# Editing a minibinder against a bacterial acyl carrier protein

Our target is a bacterial acyl carrier protein.

Target sequence: MSTSDTVRSILVSKVYVEVPINEMDDDAGLRDDFGVDSLGFVELRAQLEDTFGIEIEDDDFNADNFSTIANIVGYVDRVKNGDAVGAPSTAQNT

Starting binder: SRRRLRRLFRLYAAVIAEELGLDEAEKEAVLDAAGDDAERFLEALARLIERTRGYFSPREQRRLEREFERVRRSILRRARRQQ

Predicted complex (target, then binder):
Amino acid sequence: MSTSDTVRSILVSKVYVEVPINEMDDDAGLRDDFGVDSLGFVELRAQLEDTFGIEIEDDDFNADNFSTIANIVGYVDRVKNGDAVGAPSTAQNT
Amino acid sequence: SRRRLRRLFRLYAAVIAEELGLDEAEKEAVLDAAGDDAERFLEALARLIERTRGYFSPREQRRLEREFERVRRSILRRARRQQ
Repeated sequence: MSTSDTVRSILVSKVYVEVPINEMDDDAGLRDDFGVDSLGFVELRAQLEDTFGIEIEDDDFNADNFSTIANIVGYVDRVKNGDAVGAPSTAQNT
Repeated sequence: SRRRLRRLFRLYAAVIAEELGLDEAEKEAVLDAAGDDAERFLEALARLIERTRGYFSPREQRRLEREFERVRRSILRRARRQQ
């Protein structure tokens, strides 16, 4: 199961996004297009850490990394490969 | 792990305290009351929401109740995994 498929599964089963999996565009906004709110992003962070066995730094928990499925997949893949560095200091969690 | 559970407490408390218009001290009081215990966290958070309920319209109160149930479900699901 790809990282993208796993992220979609989390969004449906743990975050309770109502958009069907086959309609989840990788570039659509989690907040604006899928209705994920601040509580949903907290749950998503926790699920990503548990499912992928990673630790998401507070500085990485931001809109640049979490805005779309594609950005989440890119972030998770970078951390799993040991490539992640500190998040941009100007980004905010939302 | 216990560290991840406490981080989840902190993140949820931050979201709820912001929505209630409360400062860092009120958030920290919830976290202090909770320690590492999921049920104590939920009790402290519920008391915080109840103390502020009178400042909110009935519609806002219902929204806060739904938000609390989302947090409760998330925390209890994760606490069961820690066993």

Every structure and outcome here is computed, not measured.

## L11F and Y12H

We begin on the binder's first helix, with L11F and Y12H. L11 rests against target V42 and R45, while Y12 covers target L39 and V42 and hydrogen-bonds to target E43. The pair is predicted to destabilize the complex severely, and no reliable pose emerges. Either edit might spoil the fit around target V42.

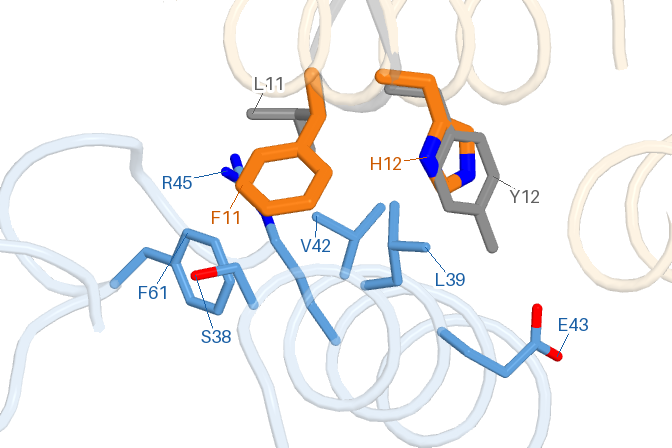
L11F and Y12H, overlaid on the earlier pose near target L39, V42, E43 and R45, with old side chains gray, new ones orange and target residues blue. Throughout, dashed lines are the polar contacts of just the one model drawn; a bond that most other predictions lack is treated as absent in the text.

## R73M

On the fourth helix, R73M replaces an arginine lying against target Y16. This is predicted to destabilize the complex greatly. The model cannot place the binder convincingly, and the contacts don't explain why.

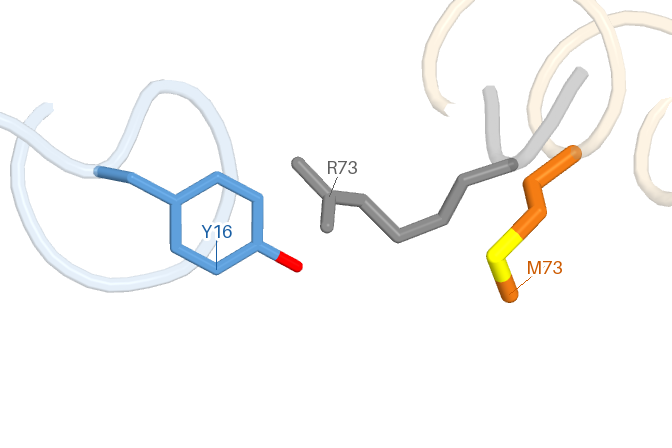
R73M, overlaid on the earlier pose beside target Y16.

## R7A, R78K and R81K

Now take R7A, R78K and R81K. R7 forms salt bridges with target E49 and E55; R78 and R81 pair with target D50. The prediction is strong destabilization, with no dependable pose. Disrupted charge pairing may contribute, but we cannot single out an edit.

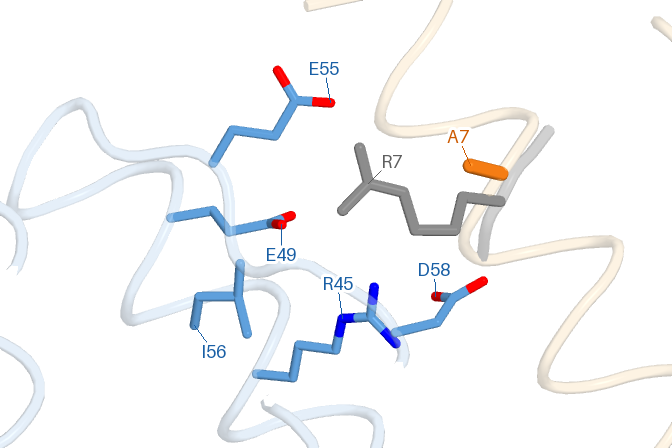
R7A, overlaid on the earlier pose near target R45, E49 and E55.

## R3K and V15Y

R3K changes a residue that only grazes target E55, and V15Y one that sits against target S38 and L39. Together they are predicted to destabilize the complex. K3 makes no lasting contact. Y15 also reaches target V42, but binder L11 loses that contact and binder R4 loses its bridge to target D50. Perhaps the larger ring shifts the helix.

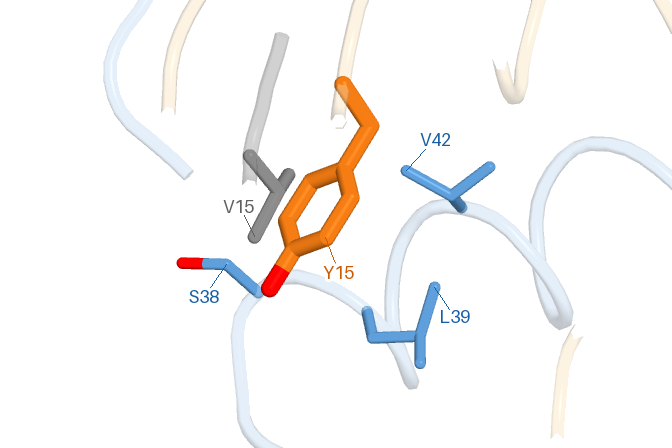
V15Y beside target S38, L39 and V42.

## Y12F, E28Q and R78H

Y12F removes the hydroxyl that bonds to target E43, E28Q lies outside the interface, and R78H replaces a partner of target D50. This set is predicted to destabilize the complex sharply. Without a trustworthy pose, the cause stays open.

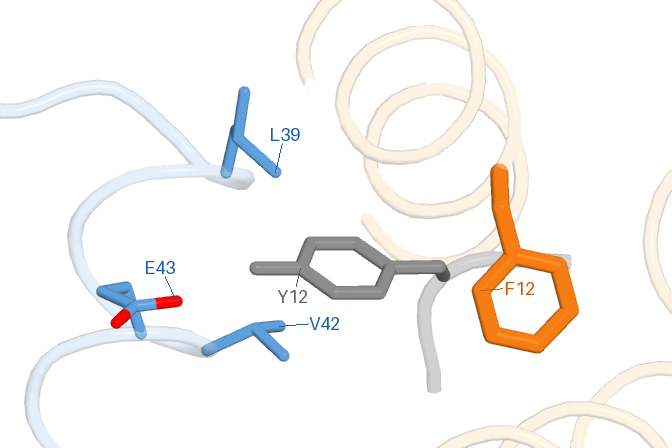
Y12F beside target L39, V42 and E43.

## R78H

What about R78H alone, giving up that salt bridge to target D50? It is predicted to stabilize the complex, and becomes the running best. H78 hydrogen-bonds to target E43 and D50 and rests on A46. A compact polar ring probably suits this small alanine flanked by acids.

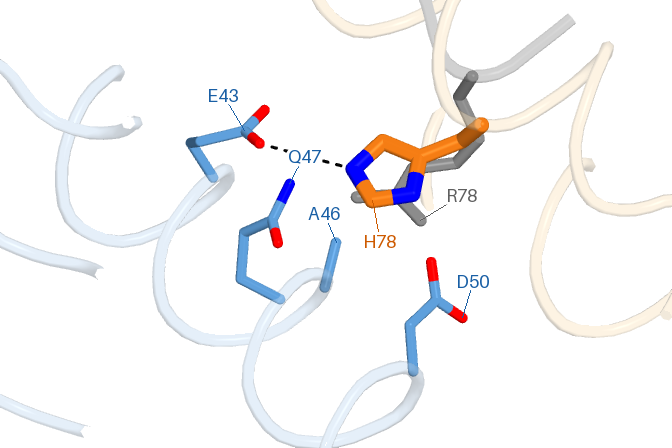
R78H among target E43, A46, Q47 and D50.

## Q82M

Q82M alters a residue that just brushes target D50. Predicted stability hardly moves, so we keep Q82. The methionine finds no regular partner, suggesting this position contributes little.

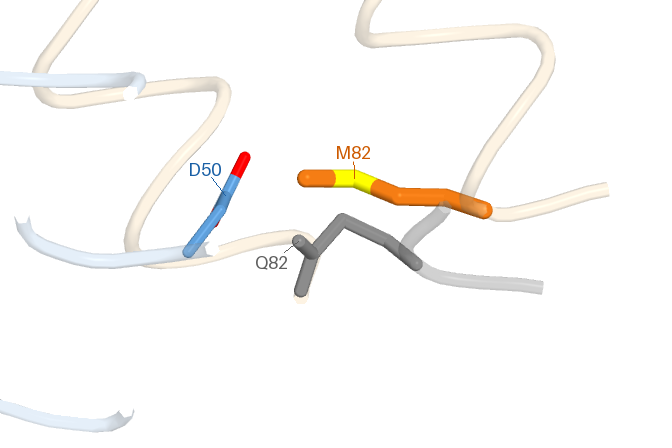
Q82M near target D50.

## R7Y, R10K and R77E

Here we have R7Y, R10K and R77E. In the running best, R7 bridges to target E49 and E55, R10 bridges to target D58, and R77 lies against target K14. The trio is predicted to destabilize the complex badly, leaving no credible pose. Losing the positive charge at position 7 is one plausible contributor.

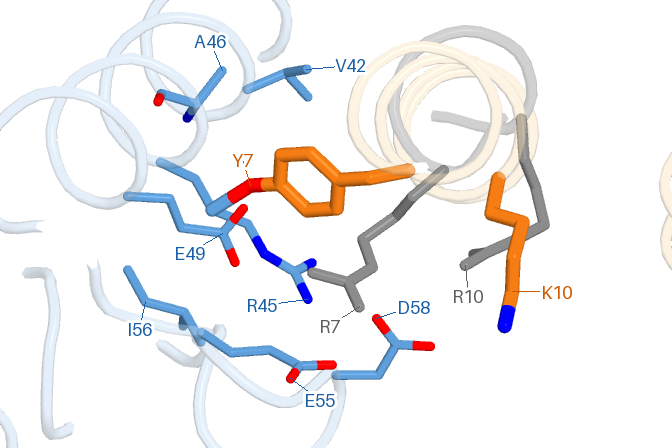
R7Y and R10K near target R45, E49, E55 and D58.

## L11D and E43R

L11D puts an acid where leucine touches target V42 and R45. E43R changes the binder's own E43, which has no steady target contact. The pair is predicted to stabilize the complex, and we carry both forward. D11 still touches target V42 and adds a salt bridge to R45, while binder R43 stays uninvolved. That charge match is the likely benefit, though the edits are not tested separately.

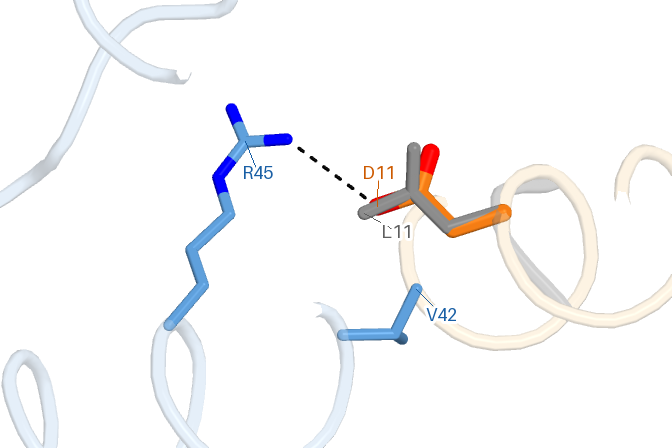
L11D beside target V42 and R45.

## E39D

E39D shortens a third-helix residue with no lasting target contact. The complex is predicted to be about as stable, and the running best stands. D39 also stays clear of the target. Binder R10 loses its bridge to target D58, hinting that this pairing is dispensable.

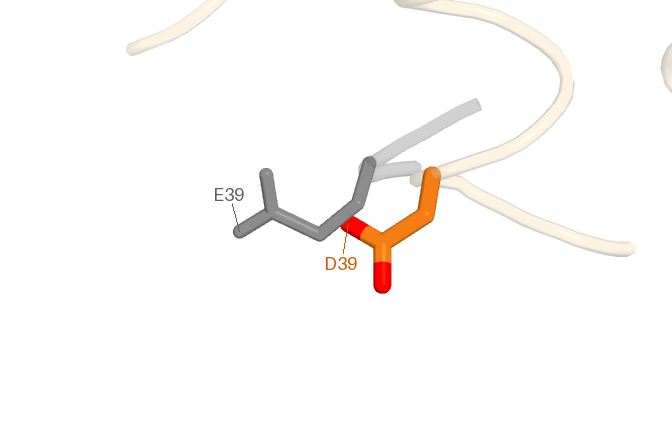
E39D, with no target residue close enough to draw.

## K27A, L64H and E67D

K27A and L64H change residues outside the interface. E67D shortens an acid that touches target L39 and sits near the like-charged target D37. Together they are predicted to stabilize the complex, so all three join the running best. D67 keeps the same neighbors, and A27 and H64 gain no target partners, leaving the improvement unexplained by contacts.

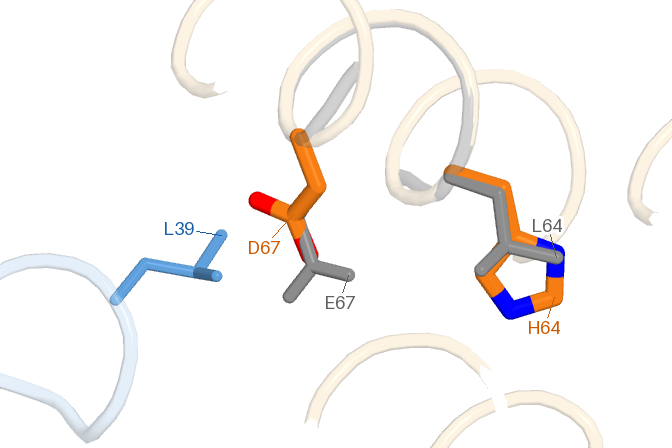
E67D and L64H, with target L39.

## R70E and V71L

R70E and V71L both alter residues resting on target L39; R70 also bridges to target D37. A large destabilization is predicted. E70 now faces target D37 with the same charge, and L71 scarcely reaches L39. Repulsion and poorer packing could both be responsible.

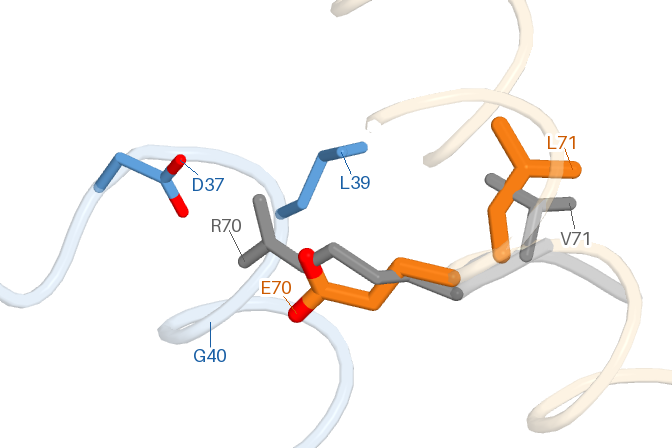
R70E and V71L near target D37, L39 and G40.

## R7E

R7E reverses the charge of a residue that bridges to target E49 and lies along target R45. It is predicted to destabilize the complex. E7 ends up near target E49, acid against acid. Although a positive target residue is nearby, the pairing with E49 appears to matter more.

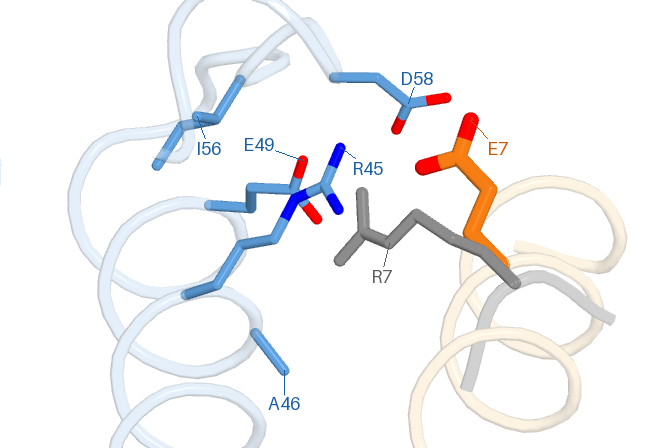
R7E near target R45, E49 and D58.

## R70P and H78Y

R70P replaces the arginine engaging target D37 and L39, and H78Y the histidine engaging target E43, A46 and D50. These edits are predicted to destabilize the complex heavily. P70 only skims target E43, and Y78 holds no steady contact. Proline may distort the helix, and tyrosine may be too bulky for the histidine's site.

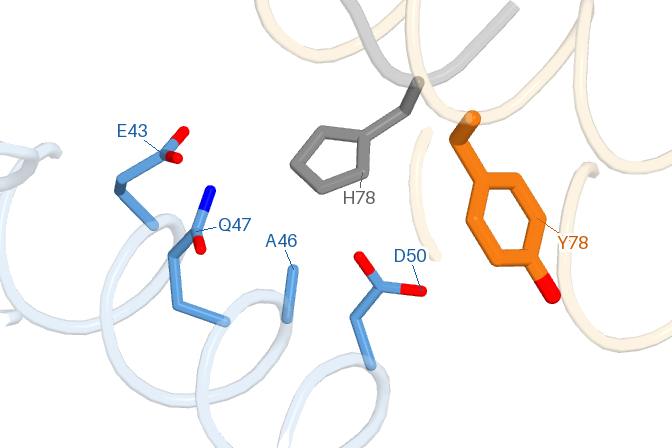
H78Y near target E43, A46, Q47 and D50.

## R4Q, L8F and R70K

Consider R4Q, L8F and R70K. R4 bridges to target E49 and D50, L8 touches target A46, and R70 engages target D37 and L39. The model predicts a much less stable complex. Q4 keeps only a hydrogen bond to target E49, and F8 stays on A46. K70 disengages, and binder V71 leaves target L39. The lost salt bridges probably contribute, and lysine seems not to replace arginine here.

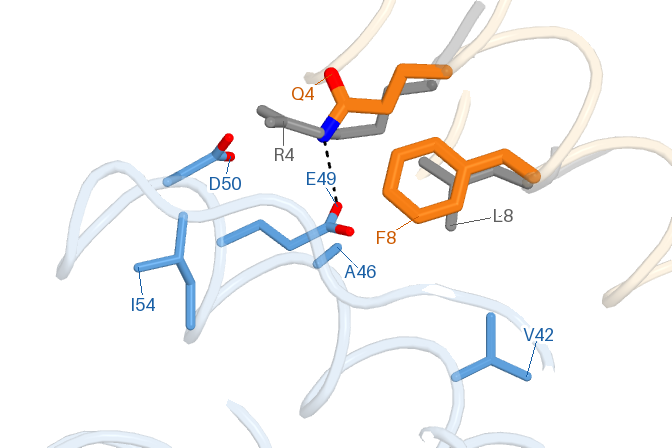
R4Q and L8F near target A46, E49 and D50.

## Y12F, R73A and R77E

Y12F removes the hydrogen bond to target E43, and R73A trims the side chain on target Y16. R77E reverses a charge that pairs with target E43 near K14. Predicted stability is essentially unchanged, and we keep the running best. F12 still covers target L39 and V42, A73 loses contact, and E77 pairs with target K14 while sitting near E43. The new bridge may offset the losses, or those contacts may matter little.

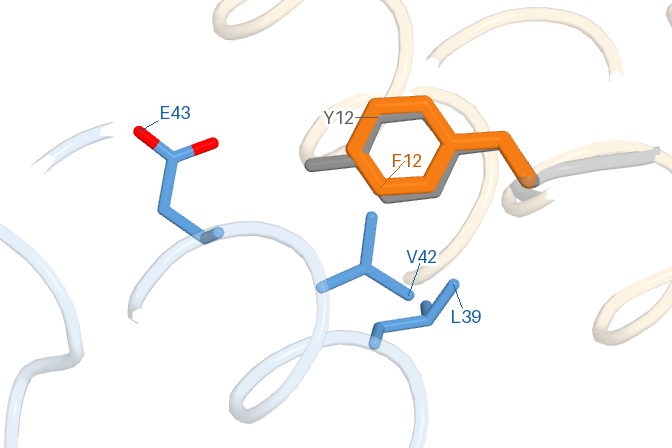
Y12F beside target L39, V42 and E43.

## D11L, V15T and R81A

D11L restores leucine where aspartate pairs with target R45. V15T changes a residue on target S38 and L39, and R81A removes a partner of target D50. The combination is predicted to destabilize the complex substantially. L11 touches target V42 and R45 without a salt bridge, T15 keeps only L39, and A81 reaches nothing. Weaker charge pairing is a likely cause, though no edit is isolated.

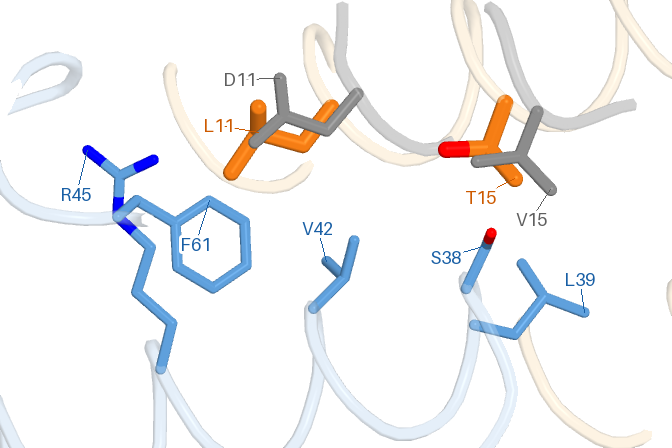
D11L and V15T near target S38, L39, V42 and R45.

## What this target wants

The overall best design carries L11D, K27A, E43R, L64H, E67D and R78H. It is predicted to form a far more stable complex than the start.

Final binder: SRRRLRRLFRDYAAVIAEELGLDEAEAEAVLDAAGDDAERFLRALARLIERTRGYFSPREQRRHERDFERVRRSILRHARRQQ

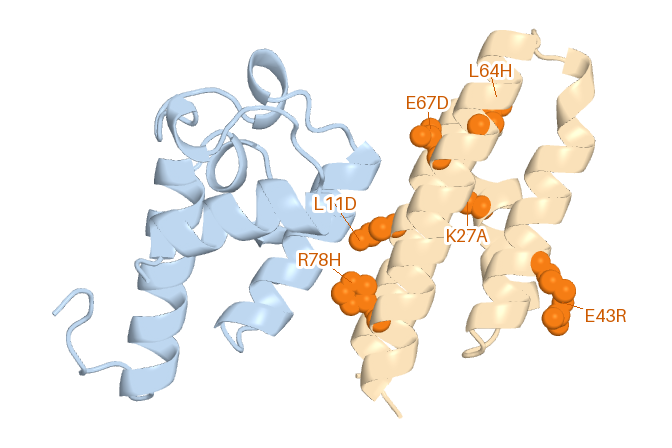
The final complex, with the target pale blue, the binder pale orange and side chains that differ from the start as orange spheres.

The predictions favor a hydrophobic center ringed by matched charges, built from the binder's first and fourth helices. Around target L39 and V42, they favor tyrosine or perhaps phenylalanine at binder position 12, and valines at 15 and 71.

At the rim, they favor arginines at binder positions 4, 7, 70 and 81, facing target E49, D50 and D37. Aspartate at 11 complements target R45, and histidine at 78 fits between target E43 and D50. Only positions 7 and 78 among these have support from single edits.

The predictions argue against acids at 7 or 70, proline at 70, methionine at 73, and bulkier residues at 15 or 71. Most of those warnings come from combined edits, so we should hold them loosely.